Designing a minibinder for exodeoxyribonuclease 10

The binder covers a surface of helices, loops and a short stretch of strand on Escherichia coli exodeoxyribonuclease 10, where hydrophobic side chains lie among polar and basic ones. All structures and binding outcomes here are predicted by modelling the complex, not measured.

Target: MLRIIDTETCGLQGGIVEIASVDVIDGKIVNPMSHLVRPDRPISPQAMAIHRITEAMVADKPWIEDVIPHYYGSEWYVAHNASFDRRVLPEMPGEWICTMKLARRLWPGIKYSNMALYKTRKLNVQTPPGLHHHRALYDCYITAALLIDIMNTSGWTAEQMADITGRPSLMTTFTFGKYRGKAVSDVAERDPGYLRWLFNNLDSMSPELRLTLKHYLENT

Starting binder, 76 residues: MKKFKVKGYTVYVDENGDVAVAKDDIGPPDNVSLFVNIAFAEEYLAKIDDPEVAEEIRRRIEEALADFDDDDTLPF

Predicted starting complex, target first:
């Protein structure tokens, strides 16, 4: 059993206003759950414009600490961009799987939003009536469809997907800078000084970029 | 890709929600800090000495992500 989690928040720093889940069992989407949540901070105008959850809608709702126990009971928690959901939620008693990281590994060089992947992969999922995009439960069905497609395409188990989520992957193509769109291996051969400069001069870098630069600069 | 400036920083946000922050006093073309995950951007912003600068960068990132027609670059 894999439990898909989706959250709506007050903004990038968190503050939960909605949580939802669905379970994937034997390639089937079951057990929908959702709650509006009273946030610990004001909802930003940008967030409200997207999910349309207002202060009035959540003013009398339970706090996330009172809601989150309903969502316990899985070994595996799945989210699209799971490091975000993991950061804004209380600690969940299970391992995390990130559909965005899995998609980046399977299909390099595309757009990785859940709706963009859903469209690119030509997925079709049945959702409960009355739901719309930008509500947590609707987005759980989109992420569940992505997860099922990833599993069917890759043959990965939950353990393998959690392992891939927990480790960086080597980048194959630069996504930035003067070599954007070029193979990292080609740049490493033709201009190793650029990789060395990036390694020594970037203030912060993703685990993937760090791993990639270390890989090509090894023994230098 | 969207680009904006806040007091000593130039910030890039792409349609996948990847964020790059460059300090303006470091010379081009290679002065880029790329965050392929929004959670790392928040860790970086927390380390900026001036909290008003960090908050303005955050606000502008949220605004840029909202302007992309893409729900998953906004985790909310």
């Amino acid at each position: 059993m894999l439990r898909i989690i989706d959250t709506e928040t007050c903004g990038l720093q968190g503050g939960i206003v909605e949580i939802a889940s669905v379970d994937v069992i034997d390639g089937k989407i079951v057990n929908p759950m959702s709650h509006l949540v009273r946030p610990d901070r004001p909802i930003s105008p940008q967030a409200m414009a997207i999910h349309r959850i207002t202060e009035a809608m959540v003013a009398d709702k339970p706090w996330i600490e009172d809601v989150i126990p309903h969502y316990y009971g899985s070994e595996w928690y799945v989210a699209h961009n799971a490091s975000f959901d993991r950061r804004v939620l209380p600690e969940m008693p299970g391992e995390w799987i990130c559909t965005m990281k899995l998609a980046r590994r399977l299909w390099p060089g595309i757009k990785y939003s859940n709706m963009a992947l859903y469209k690119t992969r030509k997925l079709n999922v049945q959702t409960p009536p009355g739901l719309h995009h930008h509500r947590a439960l609707y987005d759980c069905y989109i992420t569940a469809a992505l997860l099922i497609d990833i599993m069917n395409t890759s043959g990965w188990t939950a353990e393998q997907m959690a392992d891939i989520t927990g480790r960086p992957s080597l980048m194959t193509t630069f996504t930035f800078g003067k070599y954007r769109g070029k193979a990292v291996s080609d740049v490493a051969e033709r201009d190793p000084g650029y990789l060395r400069w990036l390694f020594n001069n970037l203030d912060s870098m993703s685990p993937e970029l760090r791993l990639t630069l270390k890989h090509y600069l090894e023994n230098t | 890709m969207k680009k904006f400036k806040v007091k000593g920083y130039t910030v890039y946000v792409d349609e996948n929600g990847d964020v790059a922050v460059a300090k303006d006093d470091i010379g081009p073309p290679d002065n880029v800090s790329l965050f392929v995950n929004i959670a790392f951007a928040e860790e970086y912003l927390a380390k900026i000495d001036d909290p008003e600068v960090a908050e303005e960068i955050r606000r502008r990132i949220e605004e840029a992500l909202a302007d992309f027609d893409d729900d998953d670059t906004l985790p909310f």

Each trial alters the template, the best design so far, and is compared with it. Replacements carry forward only where stated. Replaced residues are always the binder's, and the partners they touch are the target's.

1. What does N31L + V36Y + D70H do? Binder Asn31 has no steady partner, Val36 grazes target Arg104 and Ser206, and Asp70 forms a salt bridge with Lys111. Computed binding stays about level. The new pose is too uncertain to explain why.

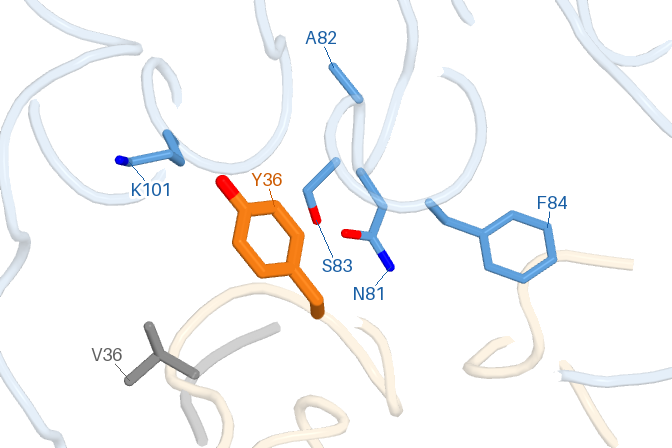
V36Y near target Asn81, Ser83 and Phe84, with the old binder overlaid on the new pose, the old side chain gray, the new orange and target residues blue. In every panel, a dashed line is a polar contact in that particular model; the text follows the consensus of the predictions, so the two can differ.

2. How does D18E + F35E + P75V fare? Binder Asp18 pairs with target Arg104, Phe35 brushes Ser204, and Pro75 rests on Phe84. There is little change in computed binding, and the new contacts cannot be placed reliably.

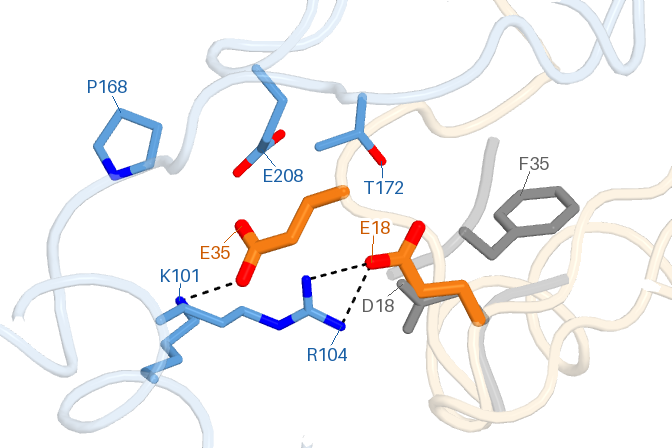
F35E and D18E near target Lys101, Arg104 and Glu208, old binder overlaid.

3. What follows from D70Y + L74W + F76K? Binder Asp70 pairs with target Lys111, Leu74 meets Ile50, and Phe76 lies against Thr9, Gly11, Gln46 and Ala47. Computed binding goes down. Disrupted packing of the binder's tail is possible, but no dependable pose supports this.

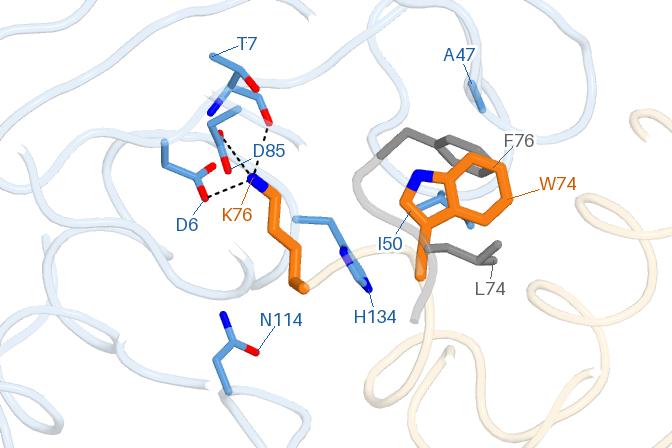
F76K and L74W near target Ala47, Ile50 and His134, old binder overlaid.

4. What about V32Y + R58S + F76Y? Binder Val32 lacks a steady partner, Arg58 touches target Gln13, and Phe76 sits by Gly11 and Ala47. Computed binding holds roughly steady. In a shifted pose, Tyr32 hydrogen-bonds to Arg180, Ser58 keeps Gln13, and Tyr76 nestles among Gly11, Leu12, Ala47, Ile50 and Phe84, suggesting that another aromatic ring fits there.

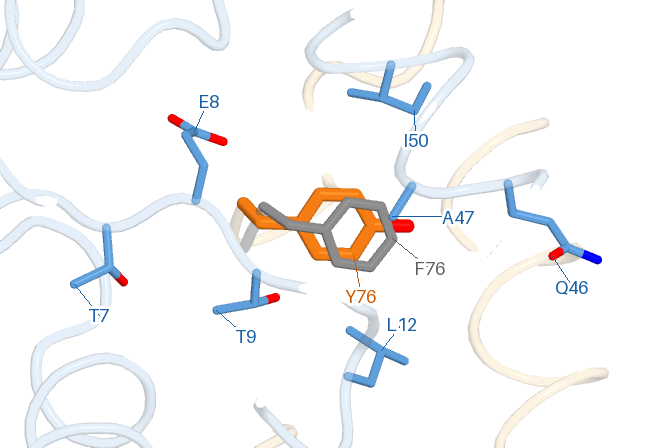
F76Y among target Leu12, Gln46, Ala47 and Ile50.

5. Does D18Y + E63Q + D70S matter? Binder Asp18 and Asp70 pair with target Arg104 and Lys111 respectively, while Glu63 skims Gln46. Computed binding falls. The pose is uncertain, but removing acids that face basic residues is a plausible cause.

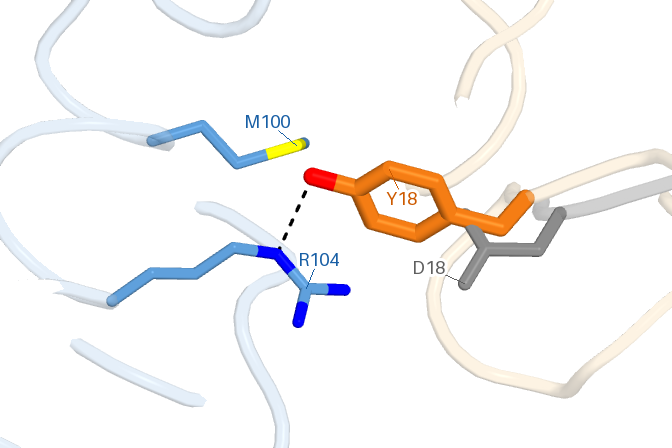
D18Y beside target Met100 and Arg104.

6. What comes of N31Q + A39G + L74T? In the binder's loops, Asn31 has no steady partner, Ala39 touches target Ser83, and Leu74 meets Ile50. Computed binding goes up, and this becomes the template. Gln31 stays unengaged, Thr74 keeps Ile50, and the Gly39 backbone hydrogen-bonds to Arg87. Glycine may let the loop settle closer, though its contribution is not isolated.

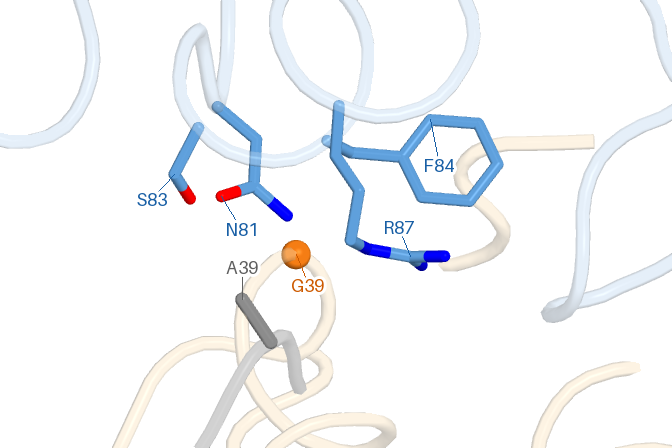
A39G beside target Asn81, Ser83, Phe84 and Arg87.

7. How about Q31N + E52A + E63R? Of these binder residues, only Glu63 grazes the target, at Gln46. Computed binding hardly moves. The pose shifts and Asn31 hydrogen-bonds to the Thr175 backbone, but binder Ala66 leaves Ile50, so gains and losses may cancel.

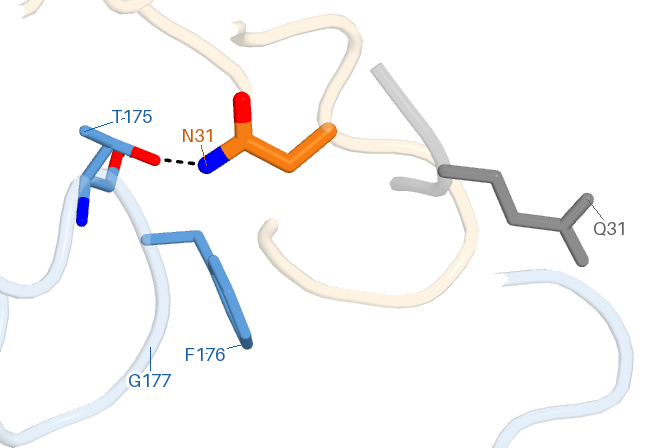
Q31N near target Thr175, Phe176 and Gly177, old binder overlaid.

8. What happens with K23W + Q31Y + P75F? Binder Lys23 and Gln31 lack steady partners, while Pro75 lies against target Leu12 and Phe84. Computed binding is much the same. In a shifted pose, Tyr31 reaches Ser204, Phe75 meets Asn81, and Trp23 stays unengaged. These polar partners may offer the rings little.

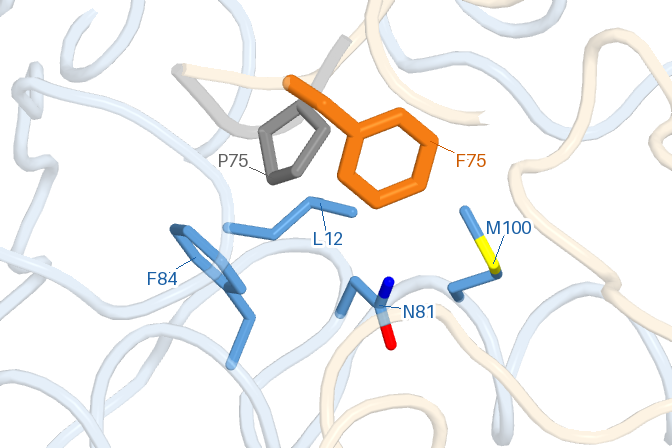
P75F with target Leu12, Asn81, Phe84 and Met100.

9. Where does N16D + I38G + R58H lead? Binder Asn16 hydrogen-bonds to the target's Tyr112 backbone, Ile38 touches Leu12, and Arg58 spans Leu12 and Gln13. Computed binding goes down. The pose shifts and Asp16 keeps the bond, but Gly38 only grazes Leu12 and His58 retains just Gln13. Poorer cover of hydrophobic Leu12 is a likely cost.

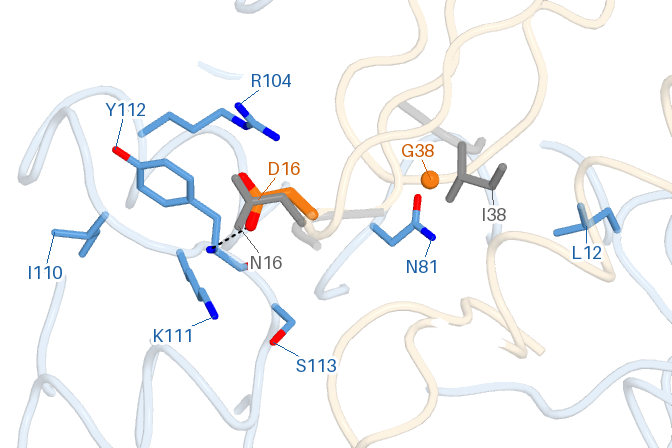
N16D and I38G with target Leu12, Lys111 and Tyr112.

10. What does I26K + F35V + A66V bring? Binder Ile26 and Phe35 have no steady contacts, and Ala66, in the second helix, touches target Ile50. Computed binding goes up slightly, and all three carry forward. Lys26 and Val35 remain unengaged, while Val66 reaches both Gln46 and Ile50, perhaps filling that space better.

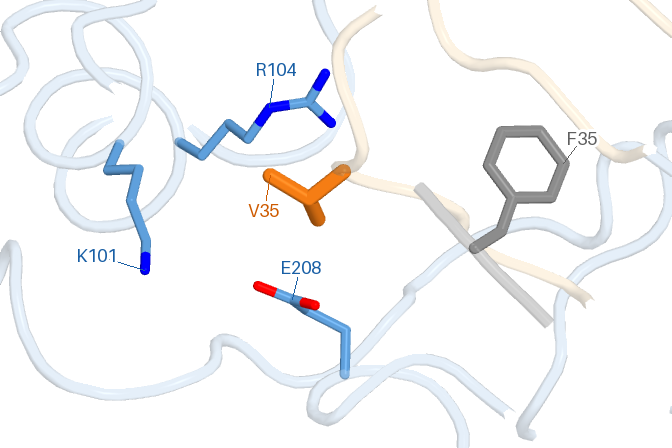
F35V near target Lys101, Arg104 and Glu208, old binder overlaid.

11. What does A41I do alone? Ala41, in the binder's first helix, has no steady partner. A slight rise in computed binding makes this the template. Ile41 only brushes target Leu12, so the benefit may come through the shifted pose, in which binder Val35 meets Thr175 and Thr74 rests on Ile50.

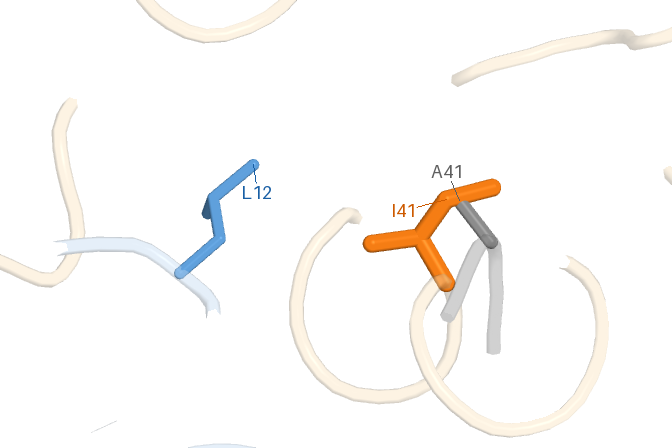
A41I beside target Leu12.

12. How does F40D + I41E + D71M compare? Binder Phe40 touches target Ser83, Ile41 brushes Leu12, and Asp71 pairs with Lys111 and hydrogen-bonds to Ser113. Computed binding drops. Asp40 hydrogen-bonds to Ser83, Glu41 grazes Leu12 and Arg87, and Met71 turns to Ile50. The lost salt bridge and the charge beside Leu12 may both contribute.

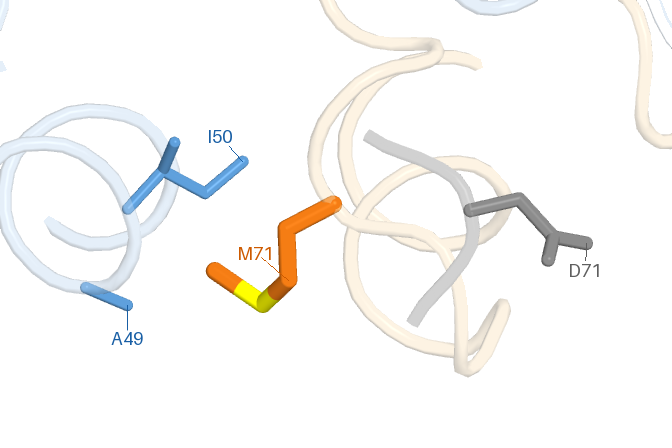
D71M near target Ala49 and Ile50, old binder overlaid.

13. What results from V32N + V35F + E63Q? Binder Val32 skims target Thr175 and Phe176, Val35 touches Thr175, and Glu63 meets Gln46. Computed binding is essentially unchanged. Gln63 adds a hydrogen bond to Gln46, but Asn32 and Phe35 make only glancing contacts, suggesting an even trade.

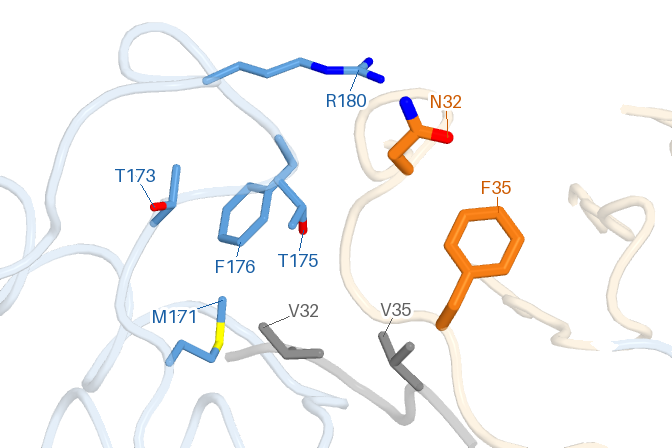
V35F and V32N near target Met171, Thr175, Phe176 and Arg180.

14. What about I38V + F40G + E55D? Binder Ile38 rests on target Leu12, Phe40 touches Ser83, and Glu55 grazes Gln13. Computed binding edges up, and the template takes all three. Val38 still covers Leu12, Gly40 scarcely reaches Ser83, and Asp55 has no steady partner. These contacts do not explain the gain.

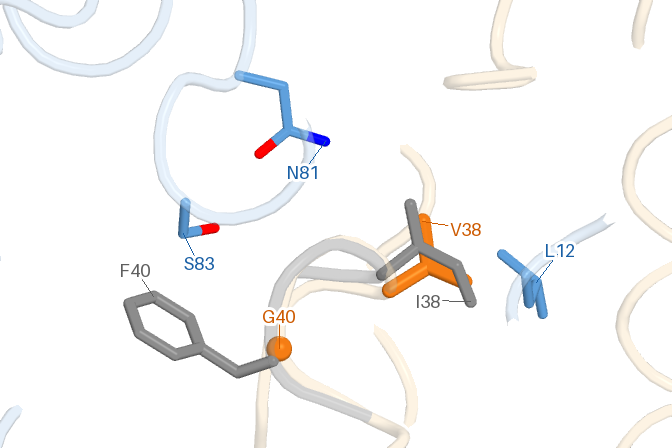
I38V and F40G with target Leu12, Asn81 and Ser83.

15. Does D18E + G39E make a difference? Binder Asp18 pairs with target Arg104, and Gly39 lies lightly against Asn81, Ser83, Phe84 and Arg87. Computed binding goes down sharply. Glu18 keeps the salt bridge and Glu39 hydrogen-bonds to Ser83, but the pose shifts, parting binder Asn37 from Asn81 and Val38 from Leu12. Crowding at position 39 seems likely, though neither replacement is tested alone.

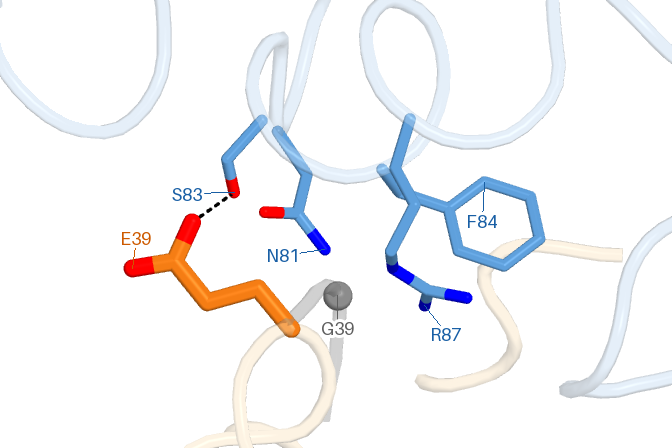
G39E beside target Asn81, Ser83, Phe84 and Arg87.

16. How does E62V + V66L turn out? Binder Glu62 touches target Leu12 and Gln46 and hydrogen-bonds to the Leu12 backbone, while Val66 meets Gln46 and Ile50. Computed binding goes up, giving a new template. Val62 keeps both partners without the bond, Leu66 rests on Ile50, and binder Asp71 gains hydrogen bonds to His134. A more hydrophobic helix face probably suits Leu12 and Ile50.

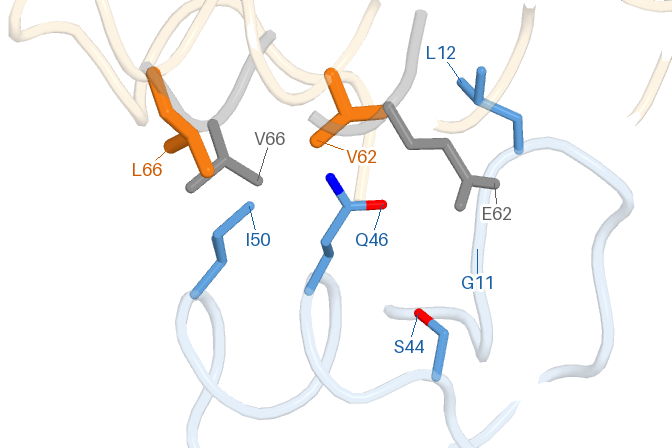
E62V and V66L with target Leu12, Gln46 and Ile50.

17. What is the effect of N16D + L34N + F76K? Binder Asn16 hydrogen-bonds to the backbone of target Ile110 and Tyr112, Leu34 touches Glu208, and Phe76 lies among Gly11, Leu12, Ala47 and Ile50. Computed binding falls steeply. In a shifted pose, Asp16 loses the Ile110 bond, Asn34 moves to Met171, and Lys76 leaves for Asn124. A charged side chain probably cannot replace the ring in that hydrophobic patch, though the other replacements may contribute.

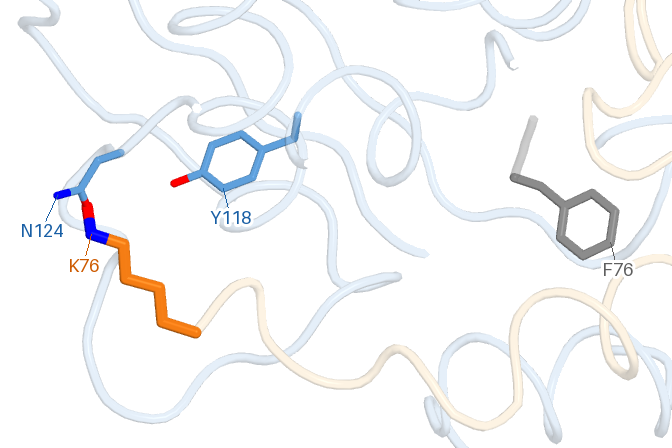
F76K near target Tyr118 and Asn124, old binder overlaid.

18. What happens with N37D + L66K? Binder Asn37 hydrogen-bonds to target Asn81 and touches Met100, while Leu66 rests on Ile50. Computed binding goes down. Asp37 bonds to Ser83 instead, and Lys66 still meets Ile50. The redirected bond or the charge beside a hydrophobic residue could be responsible.

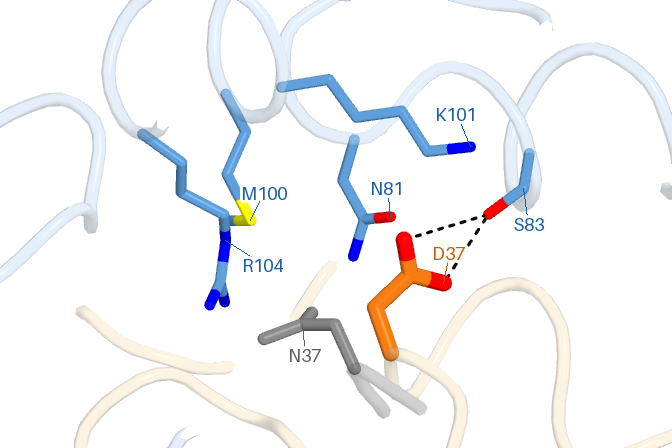
N37D with target Asn81, Ser83 and Met100.

The best design is the template from trial 16, carrying I26K + N31Q + F35V + I38V + A39G + F40G + A41I + E62V + A66L + L74T relative to the start. Its computed binding is far above the starting binder's, and its interface is predicted with moderate confidence.

Final binder: MKKFKVKGYTVYVDENGDVAVAKDDKGPPDQVSLVVNVGGIEEYLAKIDDPEVADEIRRRIVEALLDFDDDDTTPF

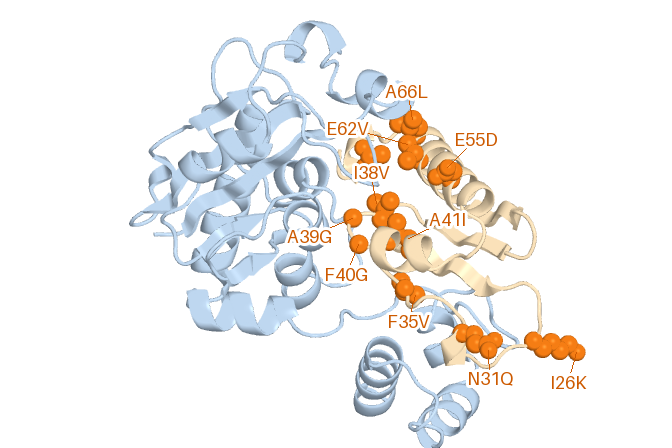
The whole final complex, with the target pale blue, the binder pale orange and side chains that differ from the start as orange spheres.

The predictions favor hydrophobic cover over target Leu12 and Ile50, supplied by aliphatic side chains at binder positions 38, 62 and 66 and an aromatic ring at 76. They also favor a compact loop beside target Ser83 and Phe84, with glycine at 39 and no need for bulk at 40. Around this core, binder Asn16 and Asn37 hydrogen-bond to target Tyr112 and Asn81, Asp18 and Asp70 pair with Arg104 and Lys111, and Asp71 and Asp72 engage His134 and His133.

Most replacements come in groups, so individual preferences remain inferences. Within that limit, the predictions favor keeping the acids that face the target's basic residues and avoiding glycine at binder position 38, glutamate at 39 or 41, and lysine at 66 or 76.